User: The target is a PadR family transcriptional regulator from Bacillota.

Target sequence: MNIQFKKGALEMIVLLIIKKEPQYGYSLVQNISKHMMIAEGTVYPLLRRLVKESCLTTYYEPSMEGPARKYYELTRVGNQRLQQLKSEWHEFVSIVKIFIEESECE

Starting antibody Fv, numbered sequentially along each chain: VH: EVQLVQSGAEVKKPGSSVKVSCKASGGTPISKLVSWVRQAPGQGLEWMGAIFVRDGTANYAQKFQGRVTITADESTSTAYMELSSLRSEDTAVYYCARVDLDSMELYYWGQGTLVTVSS VL: NFMLTQPHSVSESPGKTVTISCTRSSGSIGDGAVQWYQQRPGSAPTTVIYEYKLRASGVPDRFSGSIDSSSNSASLTISGLKTEDEADYYCQSYDDDLEVMVFGGGTKLTVL

Modelled complex:
Amino acid sequence: MNIQFKKGALEMIVLLIIKKEPQYGYSLVQNISKHMMIAEGTVYPLLRRLVKESCLTTYYEPSMEGPARKYYELTRVGNQRLQQLKSEWHEFVSIVKIFIEESECE
Amino acid sequence: EVQLVQSGAEVKKPGSSVKVSCKASGGTPISKLVSWVRQAPGQGLEWMGAIFVRDGTANYAQKFQGRVTITADESTSTAYMELSSLRSEDTAVYYCARVDLDSMELYYWGQGTLVTVSS
Amino acid sequence: NFMLTQPHSVSESPGKTVTISCTRSSGSIGDGAVQWYQQRPGSAPTTVIYEYKLRASGVPDRFSGSIDSSSNSASLTISGLKTEDEADYYCQSYDDDLEVMVFGGGTKLTVL
Repeated sequence: MNIQFKKGALEMIVLLIIKKEPQYGYSLVQNISKHMMIAEGTVYPLLRRLVKESCLTTYYEPSMEGPARKYYELTRVGNQRLQQLKSEWHEFVSIVKIFIEESECE
Repeated sequence: EVQLVQSGAEVKKPGSSVKVSCKASGGTPISKLVSWVRQAPGQGLEWMGAIFVRDGTANYAQKFQGRVTITADESTSTAYMELSSLRSEDTAVYYCARVDLDSMELYYWGQGTLVTVSS
Repeated sequence: NFMLTQPHSVSESPGKTVTISCTRSSGSIGDGAVQWYQQRPGSAPTTVIYEYKLRASGVPDRFSGSIDSSSNSASLTISGLKTEDEADYYCQSYDDDLEVMVFGGGTKLTVL
């Protein structure tokens, strides 16, 4: 899959997964990896940006066997961002589909 | 508890290279992100670079760009740092550390490896 | 990229309180989480504070961290100073854009 398509959709995909239930970083990367290749070095900076922008909030779950797990949870601001991204994605796909169909109508 | 065990102290001549190893003990995989930090005698901590072990992507401090190579072998749970064109000012203790990807905290440090560069 | 500036040394008497500053040169101190490490002579550093103000496991609650946006700095505060607190202290942060770690220059704490 083209890297620019991945980048264009990654924020929306991350928010969609977290909307279903809170995620820790590793579980999020595993969920994305079921469908496409993704580097941890791409996902974690995005998570930090979404927290900084108040789209996500975090909490720690205690662990007796190592560092506590940091969970990411969707905020109201984050859900608003997600709804806007979904709308923009649908519009973009519709526009691209028009041009694909025009090229096939030869 | 899982520890990082580094290779032993080395004495090197100027112009040579050194390669320090860092192994996760107890059969545990080395961390997803391993950082290398050095400390010259009486000086502060100086970040050298880090590697994402799974994909082999390394990032380096600008000061060391071109002289440092950081690699990892996931199958042996070992990371390596190689510093070339050694000078006397490269005399330092070299640490590897596990990095927490969420906070970017260096939460587990190896014991350190003293590298002495002398003519 | 940015630099983190710490005082070279601080000293205080047992039982008193000391604060060590860590000032960020550019961008916001809130843009990258700040960690604090303690290092005793001959030993590797150990975390005392991560994520600005969270104590690492086993660290007494007389160690605390804070952030001040107006001075663009983070601080480590140690109350009820003990002689065992005598060490070097480093702040650290990460630049996501440049993908580099940044350490402060370190602060020698003397307990007299």

Advisor: All structures and binding effects described here are computed predictions, not laboratory measurements.

User: What does VH Thr57→Asp/VL Asp96→Glu do?

Advisor: VH Thr57 has no steady contact, while VL Asp96, in CDR-L3, lies against target Pro45 and forms a salt bridge with target Arg48. The variant underperforms the starting template in silico. VL Glu96 keeps the bridge but leaves Pro45, and VH Asp102 loses its backbone hydrogen bond to Arg48. Neither replacement can be blamed individually.

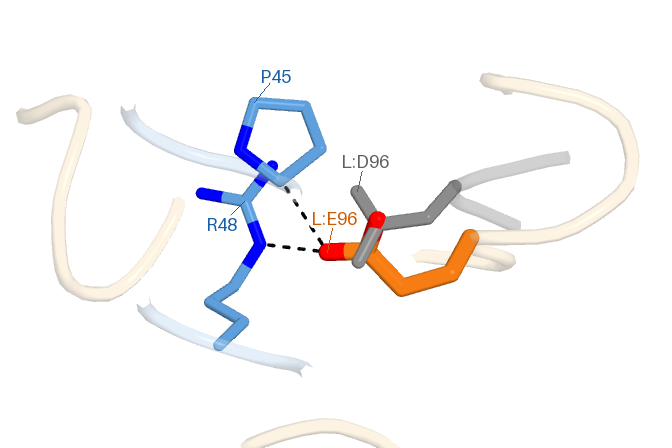
VL Asp96→Glu beside target Pro45 and Arg48, with the old side chain gray, the new one orange and target residues blue. These views use one predicted model apiece and draw its polar contacts as dashes; a bond that most other predictions lack is treated as absent in the text.

User: And VH Leu101→Ile?

Advisor: This CDR-H3 leucine rests against Glu40 and Tyr44 on a target helix, and its backbone bonds to target Arg48. The variant is predicted to bind far worse. Isoleucine keeps the latter two contacts but loses Glu40, which also parts from VH Lys32. Branching next to the backbone probably fits this surface poorly.

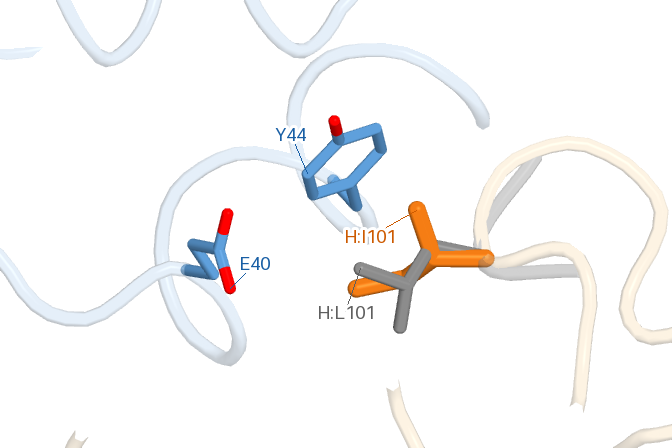
VH Leu101→Ile with target Glu40 and Tyr44.

User: What about VL Ala33→Ser/Leu98→Tyr?

Advisor: Neither original residue steadily touches the target. The predicted effect is negative. The new side chains make no steady contact either, though VL Glu51 meets target Tyr60 and VH Lys32 loses its bridge to target Glu40. The contacts offer no clear explanation.

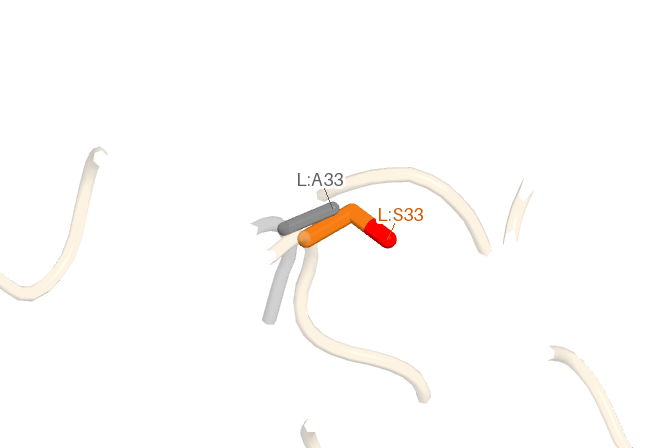
VL Ala33→Ser, with no target residue near enough to draw.

User: How does VL Gly30→Arg/Asp96→Glu fare?

Advisor: VL Gly30 has no steady partner, and VL Asp96 touches target Pro45 and Arg48. By the model, this variant is less likely to bind. The arginine finds no partner, and the glutamate again holds only Arg48. The VH Lys32 salt bridge and VH Asp102 backbone bond also go, suggesting a wider shift in fit.

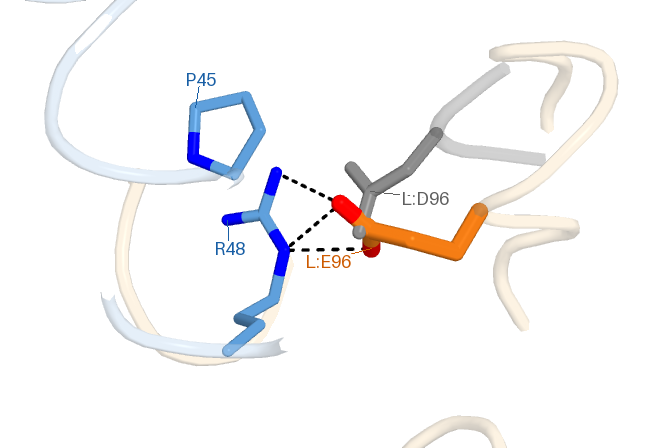
VL Asp96→Glu near target Pro45 and Arg48.

User: What happens with VH Lys32→Phe?

Advisor: This CDR-H1 lysine touches target Tyr26 and pairs with the charge of target Glu40. The variant outperforms the start in silico and becomes the template. Phenylalanine only grazes Glu40, but VH Ser31 now hydrogen-bonds to that glutamate, and VL Tyr94 meets target Arg48. The benefit may come from how neighboring residues settle, and the lysine's salt bridge appears dispensable.

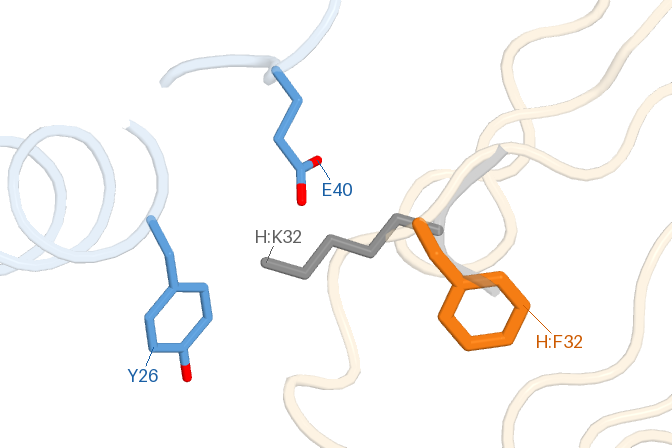
VH Lys32→Phe with target Tyr26 and Glu40.

User: And VH Pro29→Glu/Ile30→Gly/Ser31→Gly?

Advisor: In CDR-H1, Pro29 brushes target Tyr26, Ile30 has no steady contact, and Ser31 touches Tyr26 and hydrogen-bonds to target Glu40. The combination is expected to help and is carried forward. VH Glu29 lies against Tyr26, hydrogen-bonds to target Tyr24 and forms a salt bridge with target Arg69, while both glycines touch the target lightly. Their flexibility may let the glutamate reach its partners, but no replacement is tested alone.

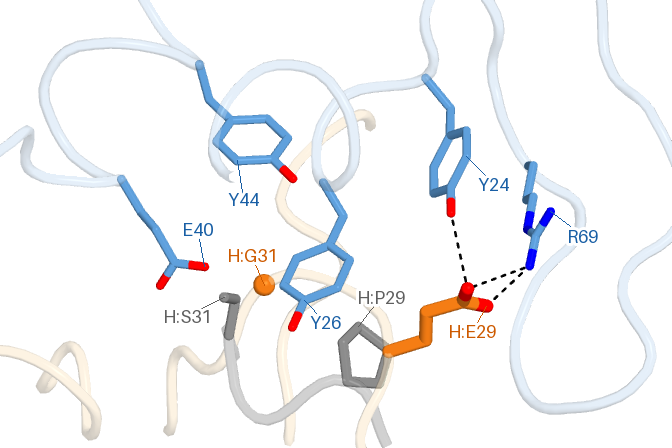
VH Pro29→Glu/Ser31→Gly with target Tyr24, Tyr26, Glu40, Tyr44 and Arg69.

User: What does VH Asp102→Glu do?

Advisor: This CDR-H3 aspartate nestles among target Tyr44, Lys70 and Tyr72, hydrogen-bonding to Tyr72 and, through its backbone, to target Arg48. The predicted effect is strongly negative. Glutamate keeps all of this and adds a bond to the backbone of target Gly25, so the contacts do not explain the result. Its extra length may strain a snug site.

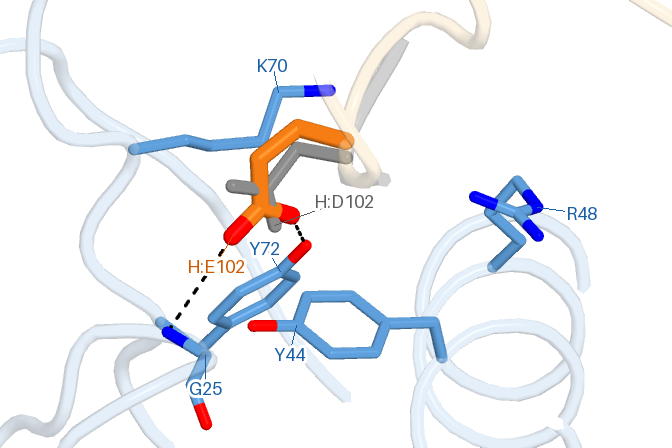
VH Asp102→Glu among target Gly25, Tyr44, Arg48, Lys70 and Tyr72.

User: What about VH Gly31→Lys/Arg54→Val/Leu101→Val?

Advisor: VH Gly31 skims target Tyr26, Glu40 and Tyr44, VH Arg54 forms a salt bridge with Glu40, and VH Leu101 rests on Glu40 and Tyr44. The variant is far less likely to bind, by the model. It cannot be placed reliably, so its contacts are unknown. Crowding CDR-H1, removing a charge pair and shortening the leucine could each contribute.

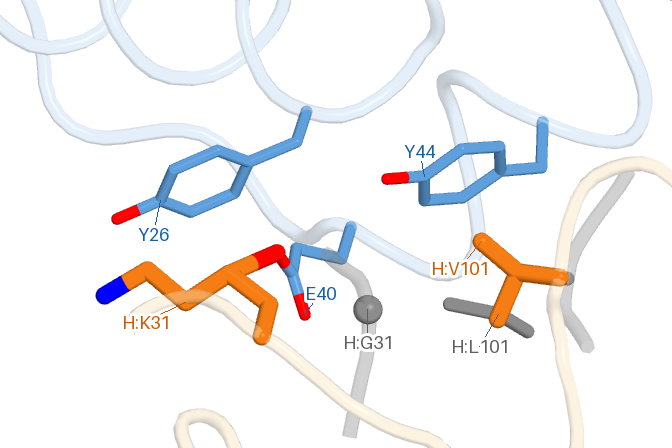
VH Gly31→Lys/Leu101→Val with target Tyr26, Glu40 and Tyr44.

User: How about VH Asp100→Tyr/Glu105→Ala?

Advisor: In CDR-H3, Asp100 touches Pro67 in a target loop, and Glu105 has no steady contact. This variant is predicted to bind better and becomes the template. VH Tyr100 keeps Pro67 and hydrogen-bonds to the backbone of target Ala68. VH Tyr108 and VL Tyr50 also close around Pro67, while CDR-L3 gives up some contact with target Pro45 and Arg48. Aromatic rings suit proline, which may explain the gain, though removing negative charge could also matter.

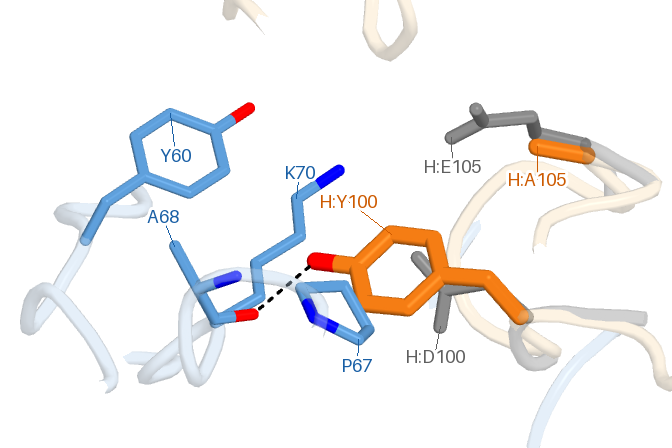
VH Asp100→Tyr/Glu105→Ala with target Tyr60, Pro67, Ala68 and Lys70.

User: And VH Gly30→Phe/Phe52→Ile/Leu101→Ser?

Advisor: VH Gly30 grazes target Tyr26, VH Phe52 covers target Glu40 and Gly41, and VH Leu101 meets target Glu40 and Tyr44. The variant underperforms by a wide margin in silico. The new phenylalanine reaches target Pro67, the isoleucine keeps only Glu40, and the serine merely brushes target Tyr44 and Lys70. The binder seems to shift, plausibly because it has less hydrophobic bulk against the helix.

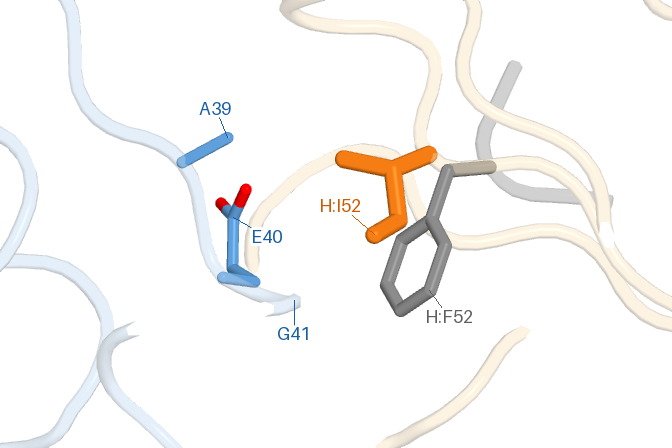
VH Phe52→Ile beside target Ala39, Glu40 and Gly41.

User: What comes of VH Tyr107→Phe/Tyr108→Ile?

Advisor: Both CDR-H3 tyrosines touch target Pro67, and Tyr107 also meets target Gly66. The pair of replacements is expected to hurt. Phenylalanine preserves its position's contacts, but isoleucine makes no steady one, and hydrogen bonds from VH Phe32 and VL Ser57 disappear. Losing a ring beside the proline is a plausible cause.

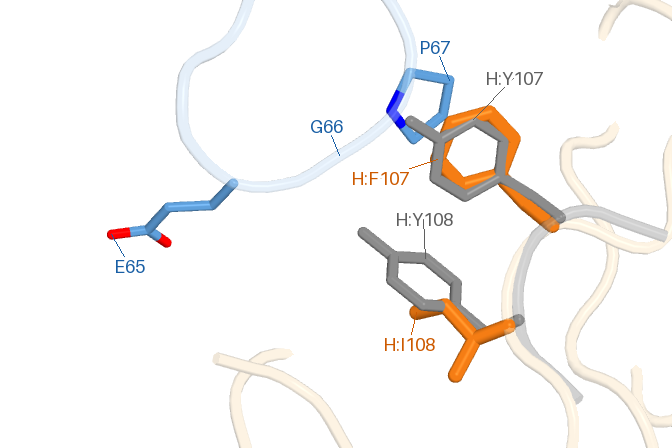
VH Tyr107→Phe/Tyr108→Ile with target Glu65, Gly66 and Pro67.

User: What about VH Asp55→Tyr?

Advisor: This CDR-H2 aspartate just reaches target Ala39. Predicted binding is about the same, so the template stays. Tyrosine hydrogen-bonds to target Glu40, but VH Arg54 loses its salt bridge there, so gains and losses may cancel.

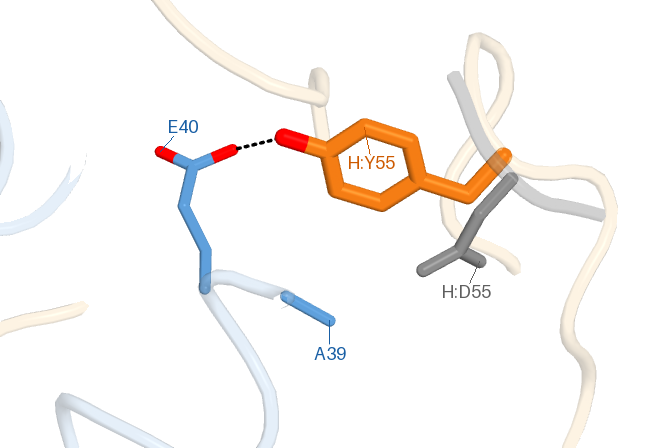
VH Asp55→Tyr near target Ala39 and Glu40.

User: And VH Tyr108→Glu/VL Glu51→Trp?

Advisor: VH Tyr108 leans on target Pro67. VL Glu51, in CDR-L2, hydrogen-bonds to target Tyr60 and forms a salt bridge with target Lys70. The variant is predicted to bind much worse, and its placement is too uncertain to assign contacts. Bulky tryptophan cannot supply that charge pair, and glutamate offers proline no ring, so either may be responsible.

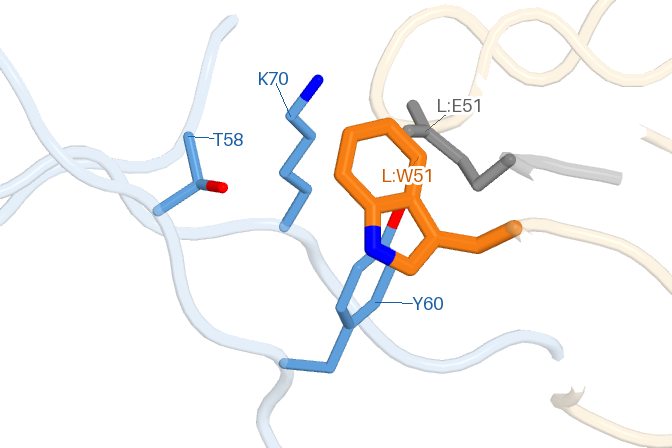
VL Glu51→Trp with target Thr58, Tyr60 and Lys70.

User: What does VL Asp96→Glu do alone?

Advisor: In this template, the aspartate lies against target Arg48 and pairs with its charge. The predicted effect is roughly neutral, and aspartate stays. Glutamate sits less closely but keeps the salt bridge, which seems sufficient. The earlier losses with this replacement may therefore reflect its companions or the older template.

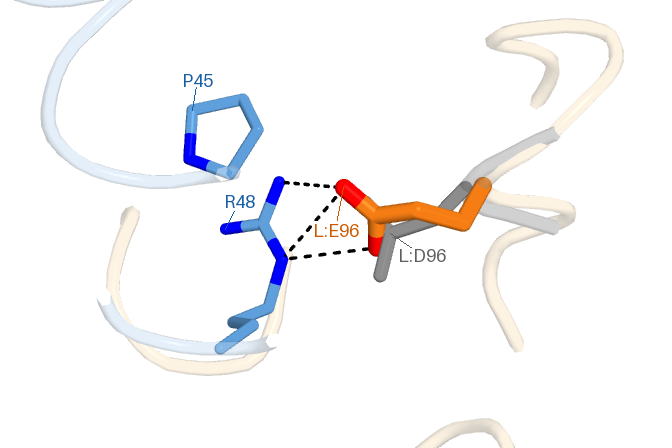
VL Asp96→Glu with target Pro45 and Arg48.

User: How does VH Arg54→Asn/Tyr107→Trp fare?

Advisor: VH Arg54 bridges to target Glu40, and VH Tyr107 covers target Gly66 and Pro67. By the model, the variant is less likely to bind. Asparagine has no steady contact. Tryptophan keeps both loop contacts, but VH Tyr108 and VL Ser57 lose theirs. The missing charge pair or crowding by the larger ring could account for this.

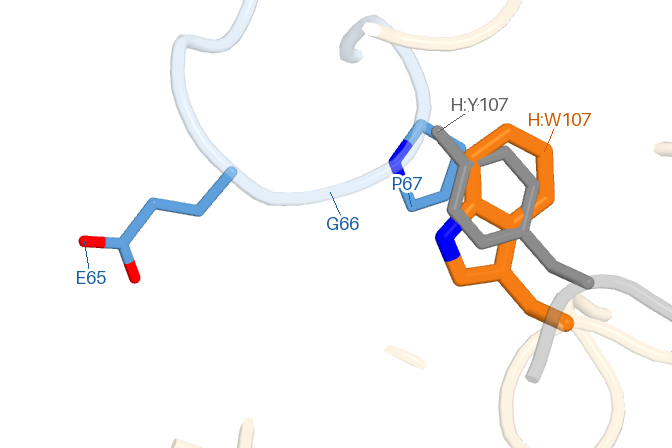
VH Tyr107→Trp beside target Glu65, Gly66 and Pro67.

User: What about VH Tyr108→Arg/VL Asp96→Asn?

Advisor: The tyrosine touches target Pro67, and the aspartate pairs with target Arg48. This variant underperforms in silico. VH Arg108 only skims target Glu65 and Gly66, while VL Asn96 trades the salt bridge for hydrogen bonds to Arg48 and the backbone of target Pro45. Those bonds apparently do not offset the combined loss of ring and charge.

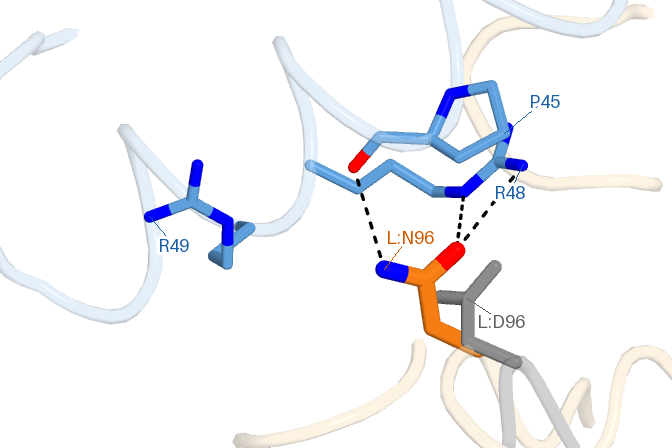
VL Asp96→Asn with target Pro45, Arg48 and Arg49.

User: And VL Glu51→Asp?

Advisor: The glutamate lies against Tyr60 and Lys70 on the target's strands. Predicted binding hardly changes, so the template stands. The shorter aspartate loses that close fit but retains the hydrogen bond to Tyr60 and the salt bridge to Lys70, suggesting that the polar interactions matter more here.

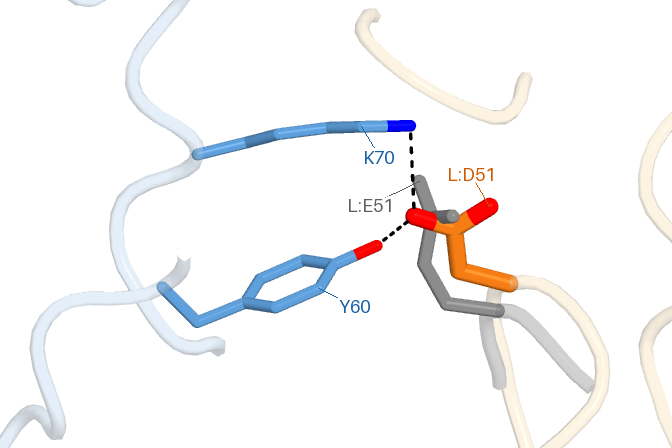
VL Glu51→Asp with target Tyr60 and Lys70.

User: Which design is best overall?

Advisor: It is the template carrying VH Pro29→Glu/Ile30→Gly/Ser31→Gly/Lys32→Phe/Asp100→Tyr/Glu105→Ala. It is predicted to bind far better than the start, with a confidently modelled interface.

Final sequence: VH: EVQLVQSGAEVKKPGSSVKVSCKASGGTEGGFLVSWVRQAPGQGLEWMGAIFVRDGTANYAQKFQGRVTITADESTSTAYMELSSLRSEDTAVYYCARVYLDSMALYYWGQGTLVTVSS VL: NFMLTQPHSVSESPGKTVTISCTRSSGSIGDGAVQWYQQRPGSAPTTVIYEYKLRASGVPDRFSGSIDSSSNSASLTISGLKTEDEADYYCQSYDDDLEVMVFGGGTKLTVL

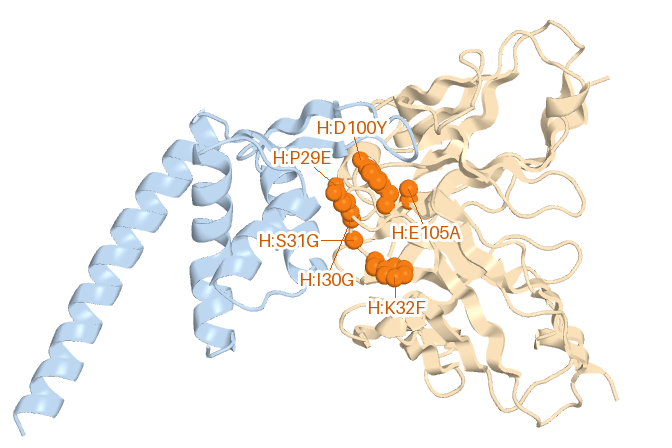
The whole final complex, with the target pale blue, the binder pale orange and side chains that differ from the start as orange spheres.

User: What does this target want from a binder?

Advisor: The predictions favor a closely fitted CDR-H3, with leucine at VH 101 against target Glu40 and Tyr44, and aspartate at VH 102 among target Tyr44, Lys70 and Tyr72. Around target Pro67 they favor tyrosines, at VH 100, 107 and 108 and VL 50. In CDR-H1 they favor phenylalanine at VH 32, and glutamate at VH 29 facing target Arg69, together with the two glycines. VH Phe52 and Arg54 stay against target Glu40, though neither is varied alone.

Acidic side chains suit VL 51 and VL 96, opposite target Lys70 and Arg48 respectively, and either aspartate or glutamate serves in the final template. The predictions argue against removing those charges or the rings around the proline, although that evidence comes from combined replacements. Their clearest warning concerns VH Leu101 and Asp102, where even a conservative replacement is expected to hurt greatly.